# Antibody Fv design against a HIT domain-containing protein

Target, a HIT domain-containing protein: MCVFCNKINFILENELAGAFYDTSPVNKGHMLIIPKKHKVDYFDLSIEEKIAIDKLLQEGKQLLDEKYQPDAYNIGANCGVDAGQSILHCHIHLIPRYHGDMLEPKGGVRGVIPSKHAY

Starting Fv, numbered sequentially along each chain: VH: EVKLEESGGGLVQPGGSMKLSCAASGFTLSNVDINWVRQSPEKGLEWVAEIIGIGKYQAIYYAESVKERFTILRDDSKSSVYLQMNSLRAEDTGIYYCSRVVYFDEGGKKEKDFVWGAGTTVTVSS VL: DIQMTQSPTSLSASVGETVTITCRTSENVGYLLTWYQQKQGKSPQVLVYNTDNLMDGVPSRFSGSGSGTQYSLKINSLQPEDFGTYYCQHDYSYPLTFGGGTKLEIK

Modelled complex:
């Protein structure tokens, strides 16, 4: 049922959360940060879980800066099936970006609806 | 001197198993990315798998054609990466290379450094 | 999977000529395009990474260019040691596919 509830070797971890590389990365170094408890999406997280996840986002960025020297990052979550959530265990994406990885990057997360990316 | 050396190739029957070694010298395996690439006359160069190293932790990605049959293993104490190949098929025949890529910033410019081994030949034939 | 189509598949040229090898990708690879040279019986050697970054020790007669889905390797003033097979590869997304190769023969 929940693939994120078992079998995860975290590369970063604290009491309430863990981080690991995405199995289908958008770019090299794409990390997922998840609560250890089964929570469906970001809106199910406790305040303590949000703090724990934010700490791993910061540590993850530092680790990726040292290893891959990305030029930028996107952070996001899909909350609900209609927003593209396929695994019903909250996971926050930390996506490193590299110069030239997209012809016209302006717009960023607006691209969740591709025709509305540019403005 | 930074060097990679593959070994462990040879003749094996279909359905058999074989373990390849990639020995690293002149650098440590933590925080580098190691790839296995194979080459055959009919397919040319084909990416097989990558292990992304972060200290004692790792992420591993496989080509679909080898997923669940091949396993990368890293042994820091022996400075080696291994490719365990099970359920071998004729189409797995080829020269297997390991390669290293390292990413760094030099004078504000993003750079990559590559090292390739000389390869080891795997023949899957009855 | 991103398909990598190299052209031409083979090419004959004389010493001193300029040749261009192309690599067309089925989707944008974000400049993450690497060119390899492989001489017979040897492992591949990286010539150019990230589209146009020349590896140290590679002669300046080699140059890479391109964007989006179309990339090229240009060799000015061909030398006898330039014969061999040339491959492109992307590292934009998994799997990290290679092109089919271009065999360069010197007349």
């Amino acid at each position: 049922m929940c693939v994120f509830c078992n079998k995860i070797n975290f590369i970063l971890e604290n009491e309430l959360a863990g981080a690991f590389y995405d199995t289908s990365p958008v770019n090299k170094g794409h990390m997922l940060i998840i609560p250890k408890k089964h929570k469906v999406d970001y809106f199910d997280l406790s305040i303590e879980e949000k703090i724990a996840i934010d700490k791993l986002l910061q540590e993850g960025k530092q680790l990726l800066d040292e290893k891959y020297q990305p030029d930028a990052y996107n952070i996001g979550a899909n909350c609900g099936v209609d927003a593209g959530q396929s695994i019903l265990h909250c996971h926050i994406h930390l996506i490193p970006r590299y110069h030239g990885d997209m012809l016209e990057p302006k717009g960023g997360v607006r691209g969740v609806i591709p025709s509305k990316h540019a403005y | 001197e930074v060097k990679l050396e593959e070994s462990g190739g040879g003749l094996v029957q279909p359905g058999g198993s074989m373990k390849l070694s990639c020995a690293a010298s002149g650098f440590t395996l933590s925080n580098v990315d190691i790839n296995w690439v194979r080459q055959s006359p009919e397919k040319g160069l084909e990416w097989v798998a990558e292990i992304i190293g972060i200290g004692k932790y790792q992420a591993i990605y496989y080509a679909e054609s080898v997923k669940e049959r091949f396993t990368i293993l890293r042994d820091d104490s022996k400075s080696s990466v291994y490719l365990q190949m099970n359920s071998l098929r004729a189409e797995d025949t080829g020269i297997y290379y390991c390669s290293r890529v390292v990413y760094f910033d030099e004078g504000g410019k993003k750079e990559k450094d590559f090292v390739w081994g000389a390869g080891t030949t795997v023949t899957v034939s009855s | 999977d991103i398909q990598m189509t190299q052209s031409p598949t083979s090419l004959s040229a004389s010493v001193g000529e300029t040749v261009t090898i192309t690599c067309r990708t089925s989707e944008n690879v974000g400049y993450l395009l690497t060119w390899y040279q492989q001489k017979q019986g040897k492992s591949p050697q990286v010539l150019v990474y990230n589209t146009d970054n020349l590896m140290d020790g590679v002669p300046s007669r080699f140059s890479g260019s391109g964007s989006g889905t179309q990339y090229s390797l240009k060799i000015n003033s061909l030398q006898p040691e330039d014969f061999g097979t040339y491959y492109c590869q992307h590292d934009y997304s998994y799997p990290l596919t290679f092109g089919g190769g271009t065999k360069l023969e010197i007349k």

All structures and outcomes here were computed, and none was tested experimentally.

## Heavy-chain position 53 and the surrounding loops

The heavy-chain G53→F, light-chain Y31→W variant was predicted to lose much of its affinity. In the starting template, G53 in CDR-H2 had hydrogen-bonded to target K67 through its backbone, and Y31 in CDR-L1 had rested on target G100. The variant could not be placed reliably, so no contacts explained the loss.

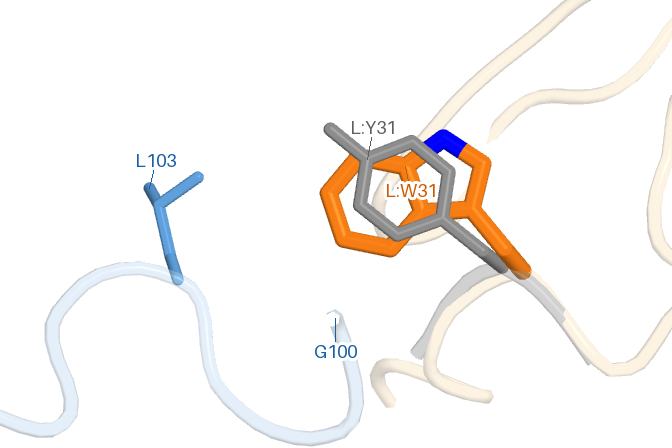
Light-chain Y31→W near target G100 and L103, with the old side chain gray, the new one orange and target residues blue. Dashes in these pictures mark polar contacts in a single prediction; only those that persist from model to model count as bonds in the text.

With light-chain Y31→W and Y92→M, predicted binding stayed about where it was. W31 reached target H99 as well as G100, while M92 in CDR-L3 still lay against target D101 but lacked the tyrosine's hydrogen bond. The template was kept. Since W31 was tolerated here, F53 seemed the likelier cause of the earlier loss.

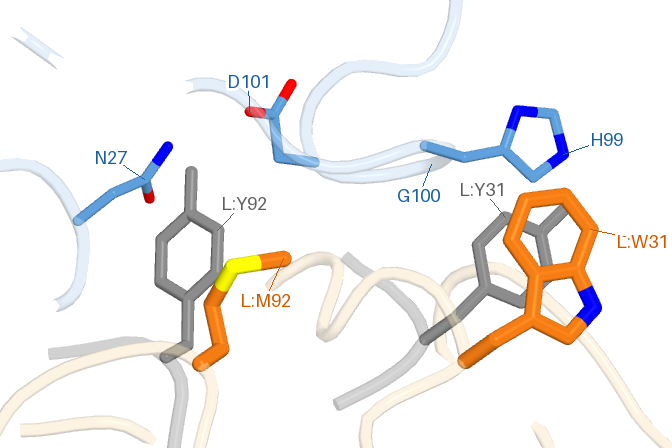
Light-chain Y92→M and Y31→W near target N27, H99, G100 and D101.

Under heavy-chain G53→D and Y103→F, the modelled interaction was strongly disfavoured. Phenylalanine lacked the hydroxyl with which Y103 in CDR-H3 could hydrogen-bond to target K28, and aspartate put a charge at position 53. No dependable pose emerged to tell these effects apart.

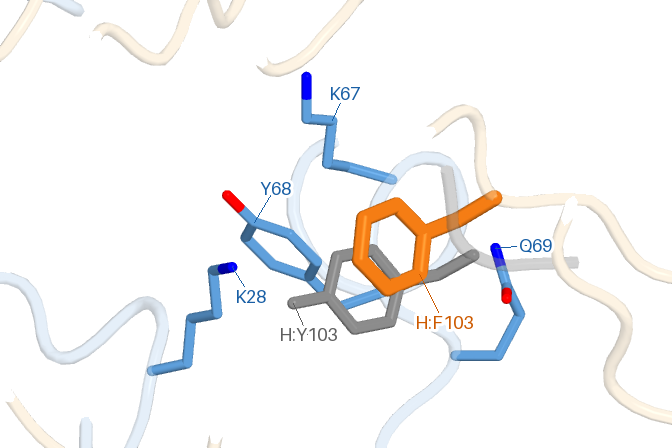
Heavy-chain Y103→F near target K28, K67, Y68 and Q69.

Heavy-chain G53→N with D105→K, compared with the template, was predicted to enhance affinity. N53 kept the backbone bond to target K67, and the longer K105 settled against target Q69, which aspartate had only grazed. Heavy-chain Y57 also gained packing and a hydrogen bond with target Y21. The pair became the template.

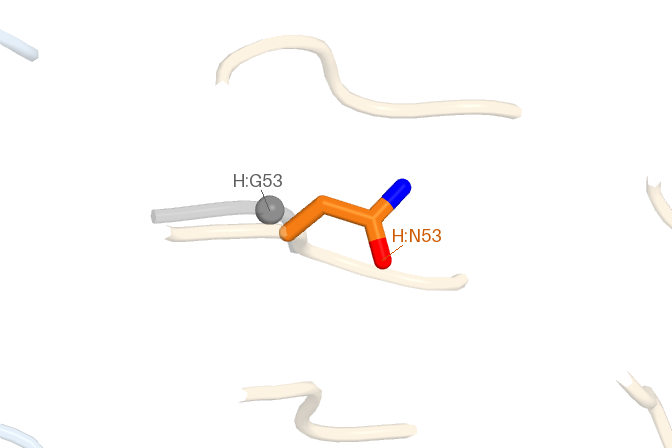
Heavy-chain G53→N, with no target residue close enough to draw.

Heavy-chain N53→G with F104→Y strengthened predicted binding. Both positions kept their backbone hydrogen bonds, to target K67 and Q69 respectively, so the contacts did not explain the gain. Asparagine 53 was evidently dispensable, and the new template carried K105 and Y104 forward with glycine restored.

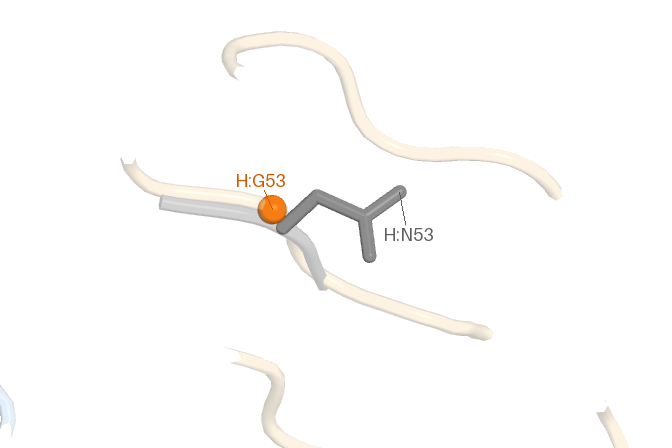
Heavy-chain N53→G, with no target residue within drawing range.

## The target's Y21 patch and lysines K28 and K67

The heavy-chain Y57→D, Y104→T variant suffered a large loss of predicted affinity. Y57 in CDR-H2 had covered target N9, F10, I11, F20 and Y21 and hydrogen-bonded to the Y21 backbone, whereas D57 reached only N9. T104 lost the backbone bond to target Q69. A short, charged side chain probably made a poor cover for this largely hydrophobic patch.

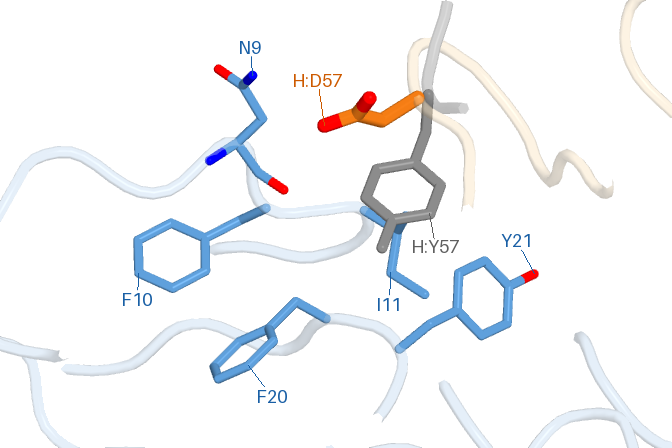
Heavy-chain Y57→D near target N9, F10, I11, F20 and Y21.

When it came to heavy-chain D33→Q and light-chain N28→D, predicted binding got far worse. D33 in CDR-H1 had formed a salt bridge with target K67 and a hydrogen bond with Y68, and N28 in CDR-L1 had bonded to the backbone of target G100 and D101. The pose was too uncertain to read, but removing a lysine's counter-charge and placing an acid near target D101 were both plausible costs.

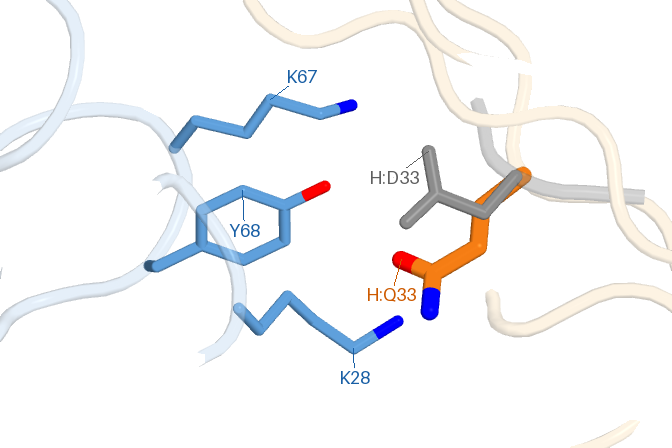
Heavy-chain D33→Q, laid onto the template's pose, near target K28, K67 and Y68.

Under heavy-chain I54→E and light-chain Y92→W, the computed interaction was disfavoured. E54 gained a salt bridge to target K67 and a hydrogen bond to Y21, but lost isoleucine's contact with L63. W92 lay on target G100 and D101 without the tyrosine's hydrogen bond, and heavy-chain N31 lost its bond to target K67. The new polar contacts may not have repaid the cost of bringing a carboxylate against hydrophobic residues.

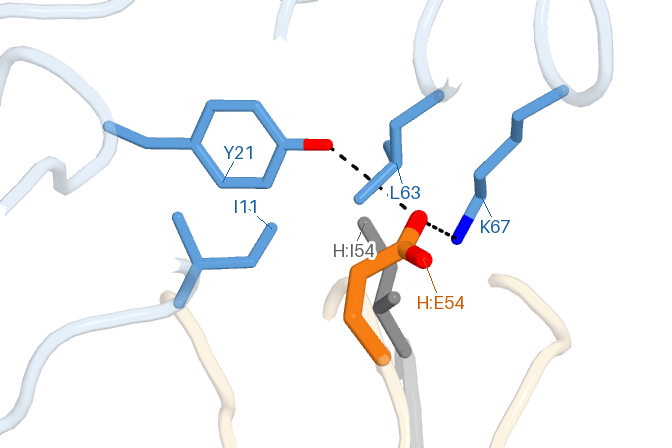
Heavy-chain I54→E near target I11, Y21, L63 and K67.

Heavy-chain I52→V with Y57→Q was predicted to reduce affinity sharply relative to the template. V52 still met target Y21, as isoleucine had. Q57 held only target F10 and I11, giving up N9, F20 and Y21. This suggested that a neutral, flexible side chain could not replace the ring either, although V52 may have contributed.

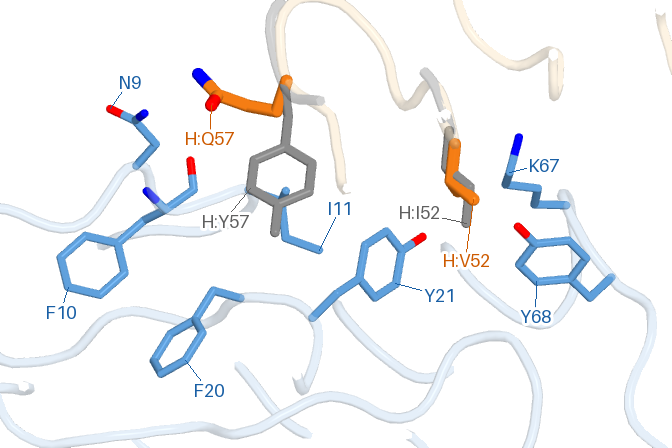
Heavy-chain Y57→Q and I52→V near target N9, F10, I11, F20, Y21, K67 and Y68.

Heavy-chain Y103→I with light-chain Y92→R weakened predicted binding. I103 touched target Y68 and Q69 but lost the tyrosine's hydrogen bonds to K28 and Q69. R92 left target D101, despite their opposite charges, and bonded to N27 and the V26 backbone. Each tyrosine had combined packing with hydrogen bonding, which neither replacement reproduced.

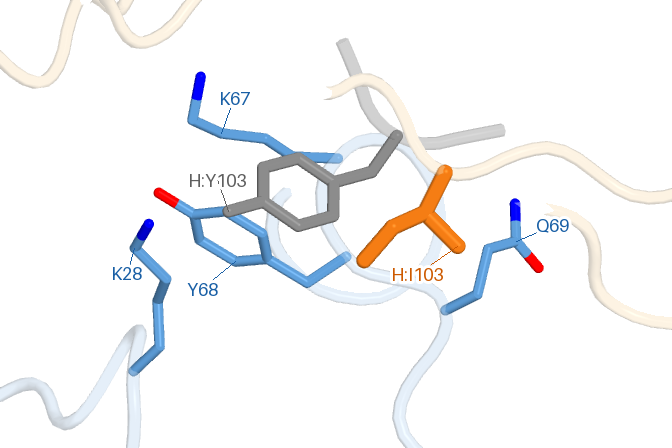
Heavy-chain Y103→I near target K28, K67, Y68 and Q69.

The heavy-chain G53→N, Y57→G variant lost affinity in the prediction. N53 preserved the backbone bond to target K67, while G57 only brushed target F10 and I11. Because N53 had been tolerated before, uncovering the Y21 patch was the likelier cause. The template remained unchanged.

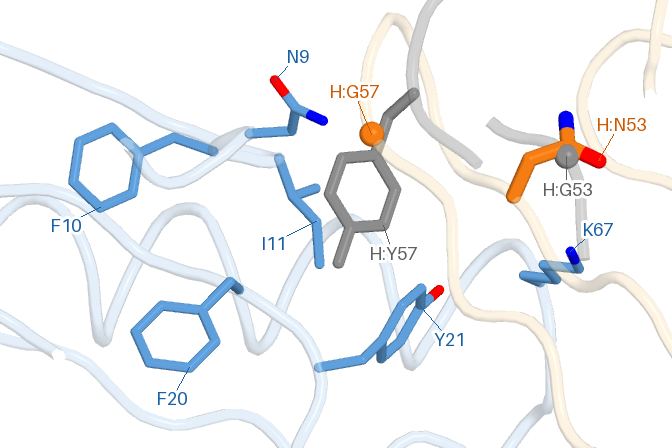
Heavy-chain Y57→G and G53→N near target N9, F10, I11, F20, Y21 and K67.

## The target's Y98–L103 loop and its contacts with the heavy chain

With heavy-chain I54→F and light-chain N28→L, predicted binding got better. F54 kept target I11 and L63 while releasing Y21 and K67. L28 traded hydrogen bonds to the target backbone for packing on D101, M102 and L103. Light-chain L32 also reached target Y98, light-chain Y92 bonded to target N27, and heavy-chain D33 added a salt bridge to target K28. Better burial of nonpolar surface may have helped, though neither edit was isolated. Both entered the template.

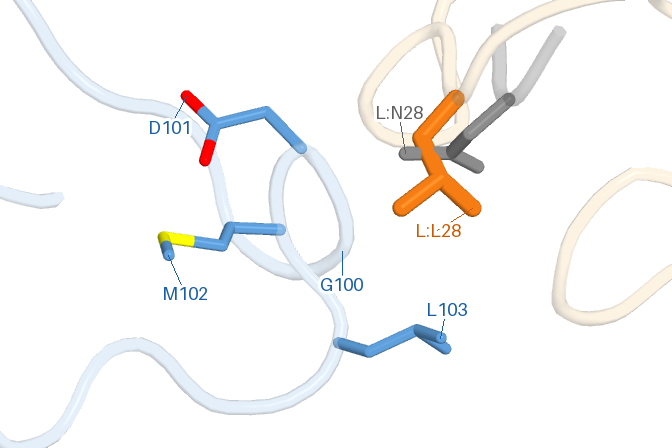
Light-chain N28→L near target G100, D101, M102 and L103.

Under heavy-chain Y57→W and K110→M, the predicted interaction was heavily disfavoured. W57 covered target N9, F10 and I11 but lost F20 and Y21, including the hydrogen bond, suggesting that aromatic bulk alone was not enough. M110 in CDR-H3 still touched target Q69 but could not make lysine's hydrogen bond to its backbone or the salt bridge to D71.

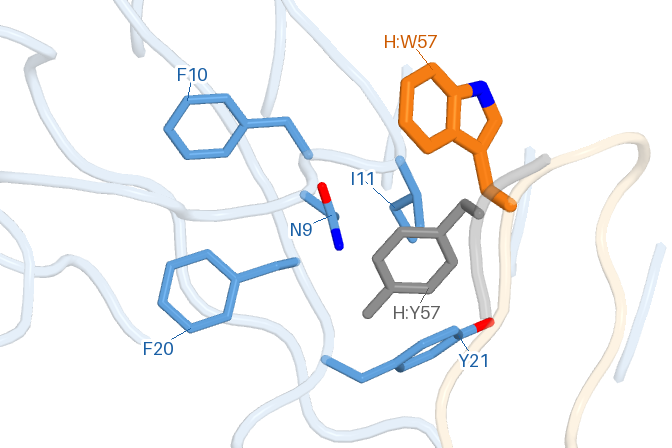
Heavy-chain Y57→W near target N9, F10, I11, F20 and Y21.

Heavy-chain E50→W with Y104→H was expected to reduce affinity compared with the template. E50 had formed a salt bridge with target K28, whereas W50 found no lasting contact. Heavy-chain D33 also lost its bridge to that lysine, and the like-charged heavy-chain K112 lay close to it. A new bridge from light-chain D91 to target K28 apparently did not compensate, nor did H104's backbone bond to target Q69, which Y104 had by then only skimmed.

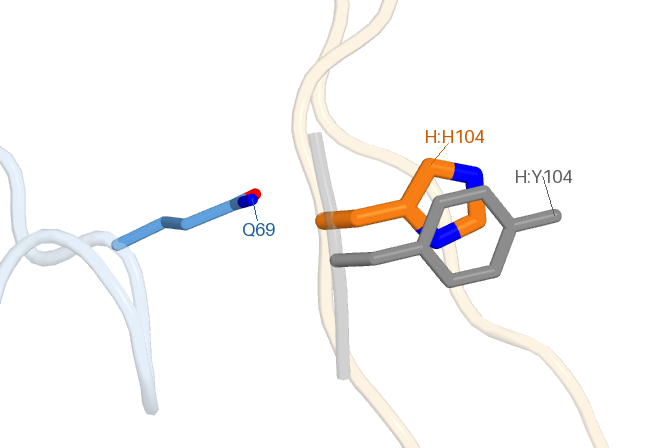
Heavy-chain Y104→H near target Q69.

Heavy-chain K110→L with light-chain Y92→S greatly weakened modelled binding. L110 lost the bonds to target Q69 and D71. Y92 had spanned target N27, Y98 and D101, hydrogen-bonding to N27 and D101, while the small S92 scarcely reached target V26 and N27. Heavy-chain Y57 also lost part of its patch, so the damage appeared to spread beyond the edited sites.

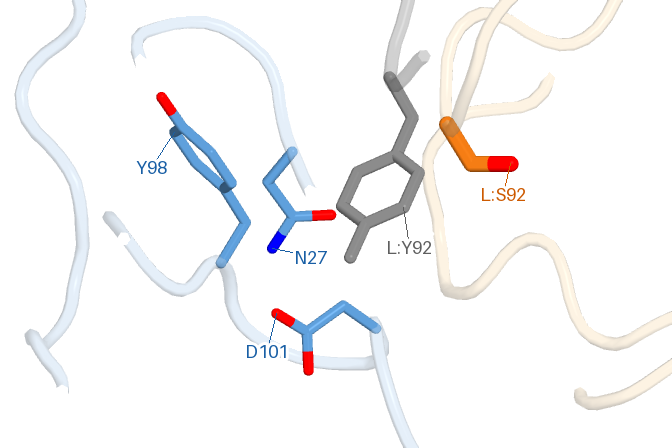
Light-chain Y92→S near target N27, Y98 and D101.

The heavy-chain Y57→E, light-chain L32→V variant was predicted to lose a great deal of affinity. Of the tyrosine's contacts, E57 retained only target I11, and the shorter V32 in CDR-L1 no longer reached target Y98. Light-chain Y92 also let go of target N27. Poorer coverage by both chains probably accounted for the loss.

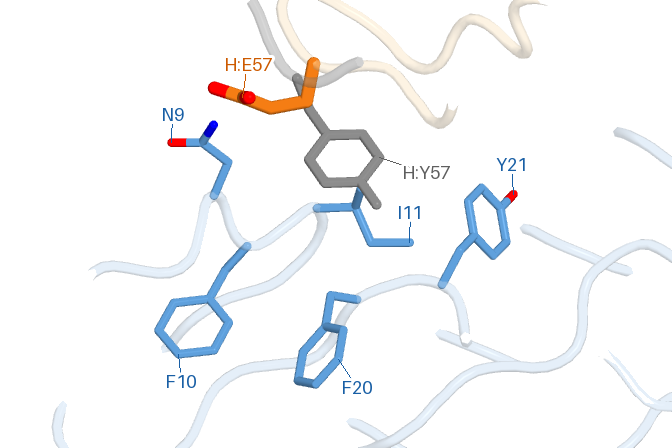
Heavy-chain Y57→E near target N9, F10, I11, F20 and Y21.

For heavy-chain A59→P and light-chain L32→F, computed binding got much worse. P59 in CDR-H2 still touched target Y21, and F32 added target D101 to leucine's contact with Y98. However, heavy-chain Y57 lost target F20 and Y21, including its hydrogen bond. Proline may have distorted the loop, or the larger F32 may have shifted the docking.

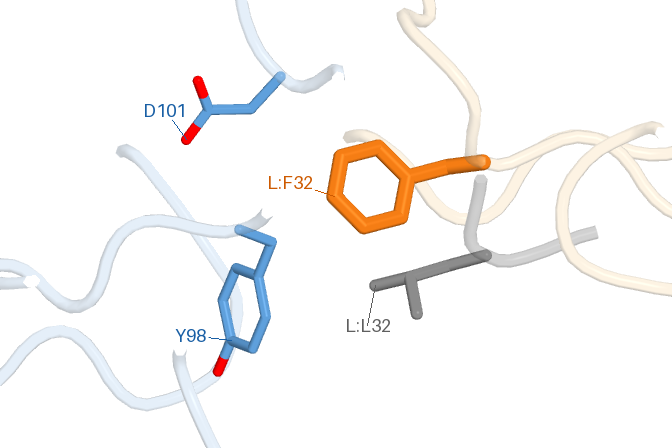
Light-chain L32→F near target Y98 and D101.

## The whole interface

The best design carried heavy-chain I54→F, F104→Y and D105→K and light-chain N28→L. It was predicted to bind far better than the start, with a confidently modelled interface.

Final Fv: VH: EVKLEESGGGLVQPGGSMKLSCAASGFTLSNVDINWVRQSPEKGLEWVAEIIGFGKYQAIYYAESVKERFTILRDDSKSSVYLQMNSLRAEDTGIYYCSRVVYYKEGGKKEKDFVWGAGTTVTVSS VL: DIQMTQSPTSLSASVGETVTITCRTSELVGYLLTWYQQKQGKSPQVLVYNTDNLMDGVPSRFSGSGSGTQYSLKINSLQPEDFGTYYCQHDYSYPLTFGGGTKLEIK

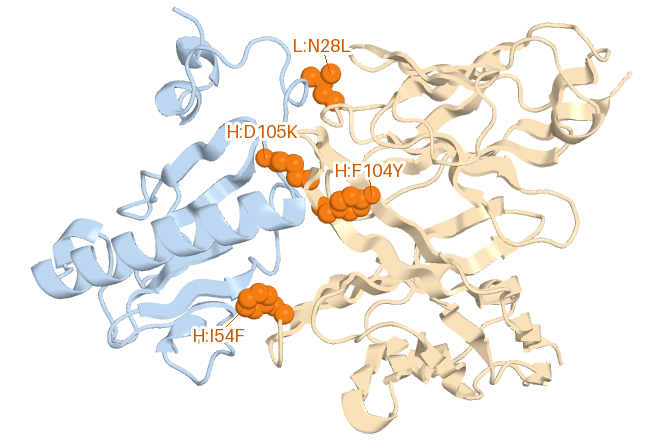
The final complex, with the target pale blue, the binder pale orange and side chains that differ from the start as orange spheres.

Although edits were always paired, the predictions favoured a consistent set of features. The target's patch around I11 and Y21 suited tyrosine at heavy-chain 57, supplying both a ring and a hydrogen bond, with hydrophobic F54 beside it. Every variant that replaced Y57 fared worse. Target K28 and K67 suited the acids at heavy-chain 33 and 50, supported by Y103, while target Q69 and D71 suited lysines at heavy-chain 105 and 110. The target's Y98–L103 loop favoured leucines at light-chain 28 and 32 and tyrosine at light-chain 92.

The predictions argued against removing those charges, putting acids at heavy-chain 54 or 57, or shrinking light-chain 92 to serine. Heavy-chain 53 accommodated glycine or asparagine, whereas variants with phenylalanine or aspartate there fared poorly, as did the one with proline at heavy-chain 59.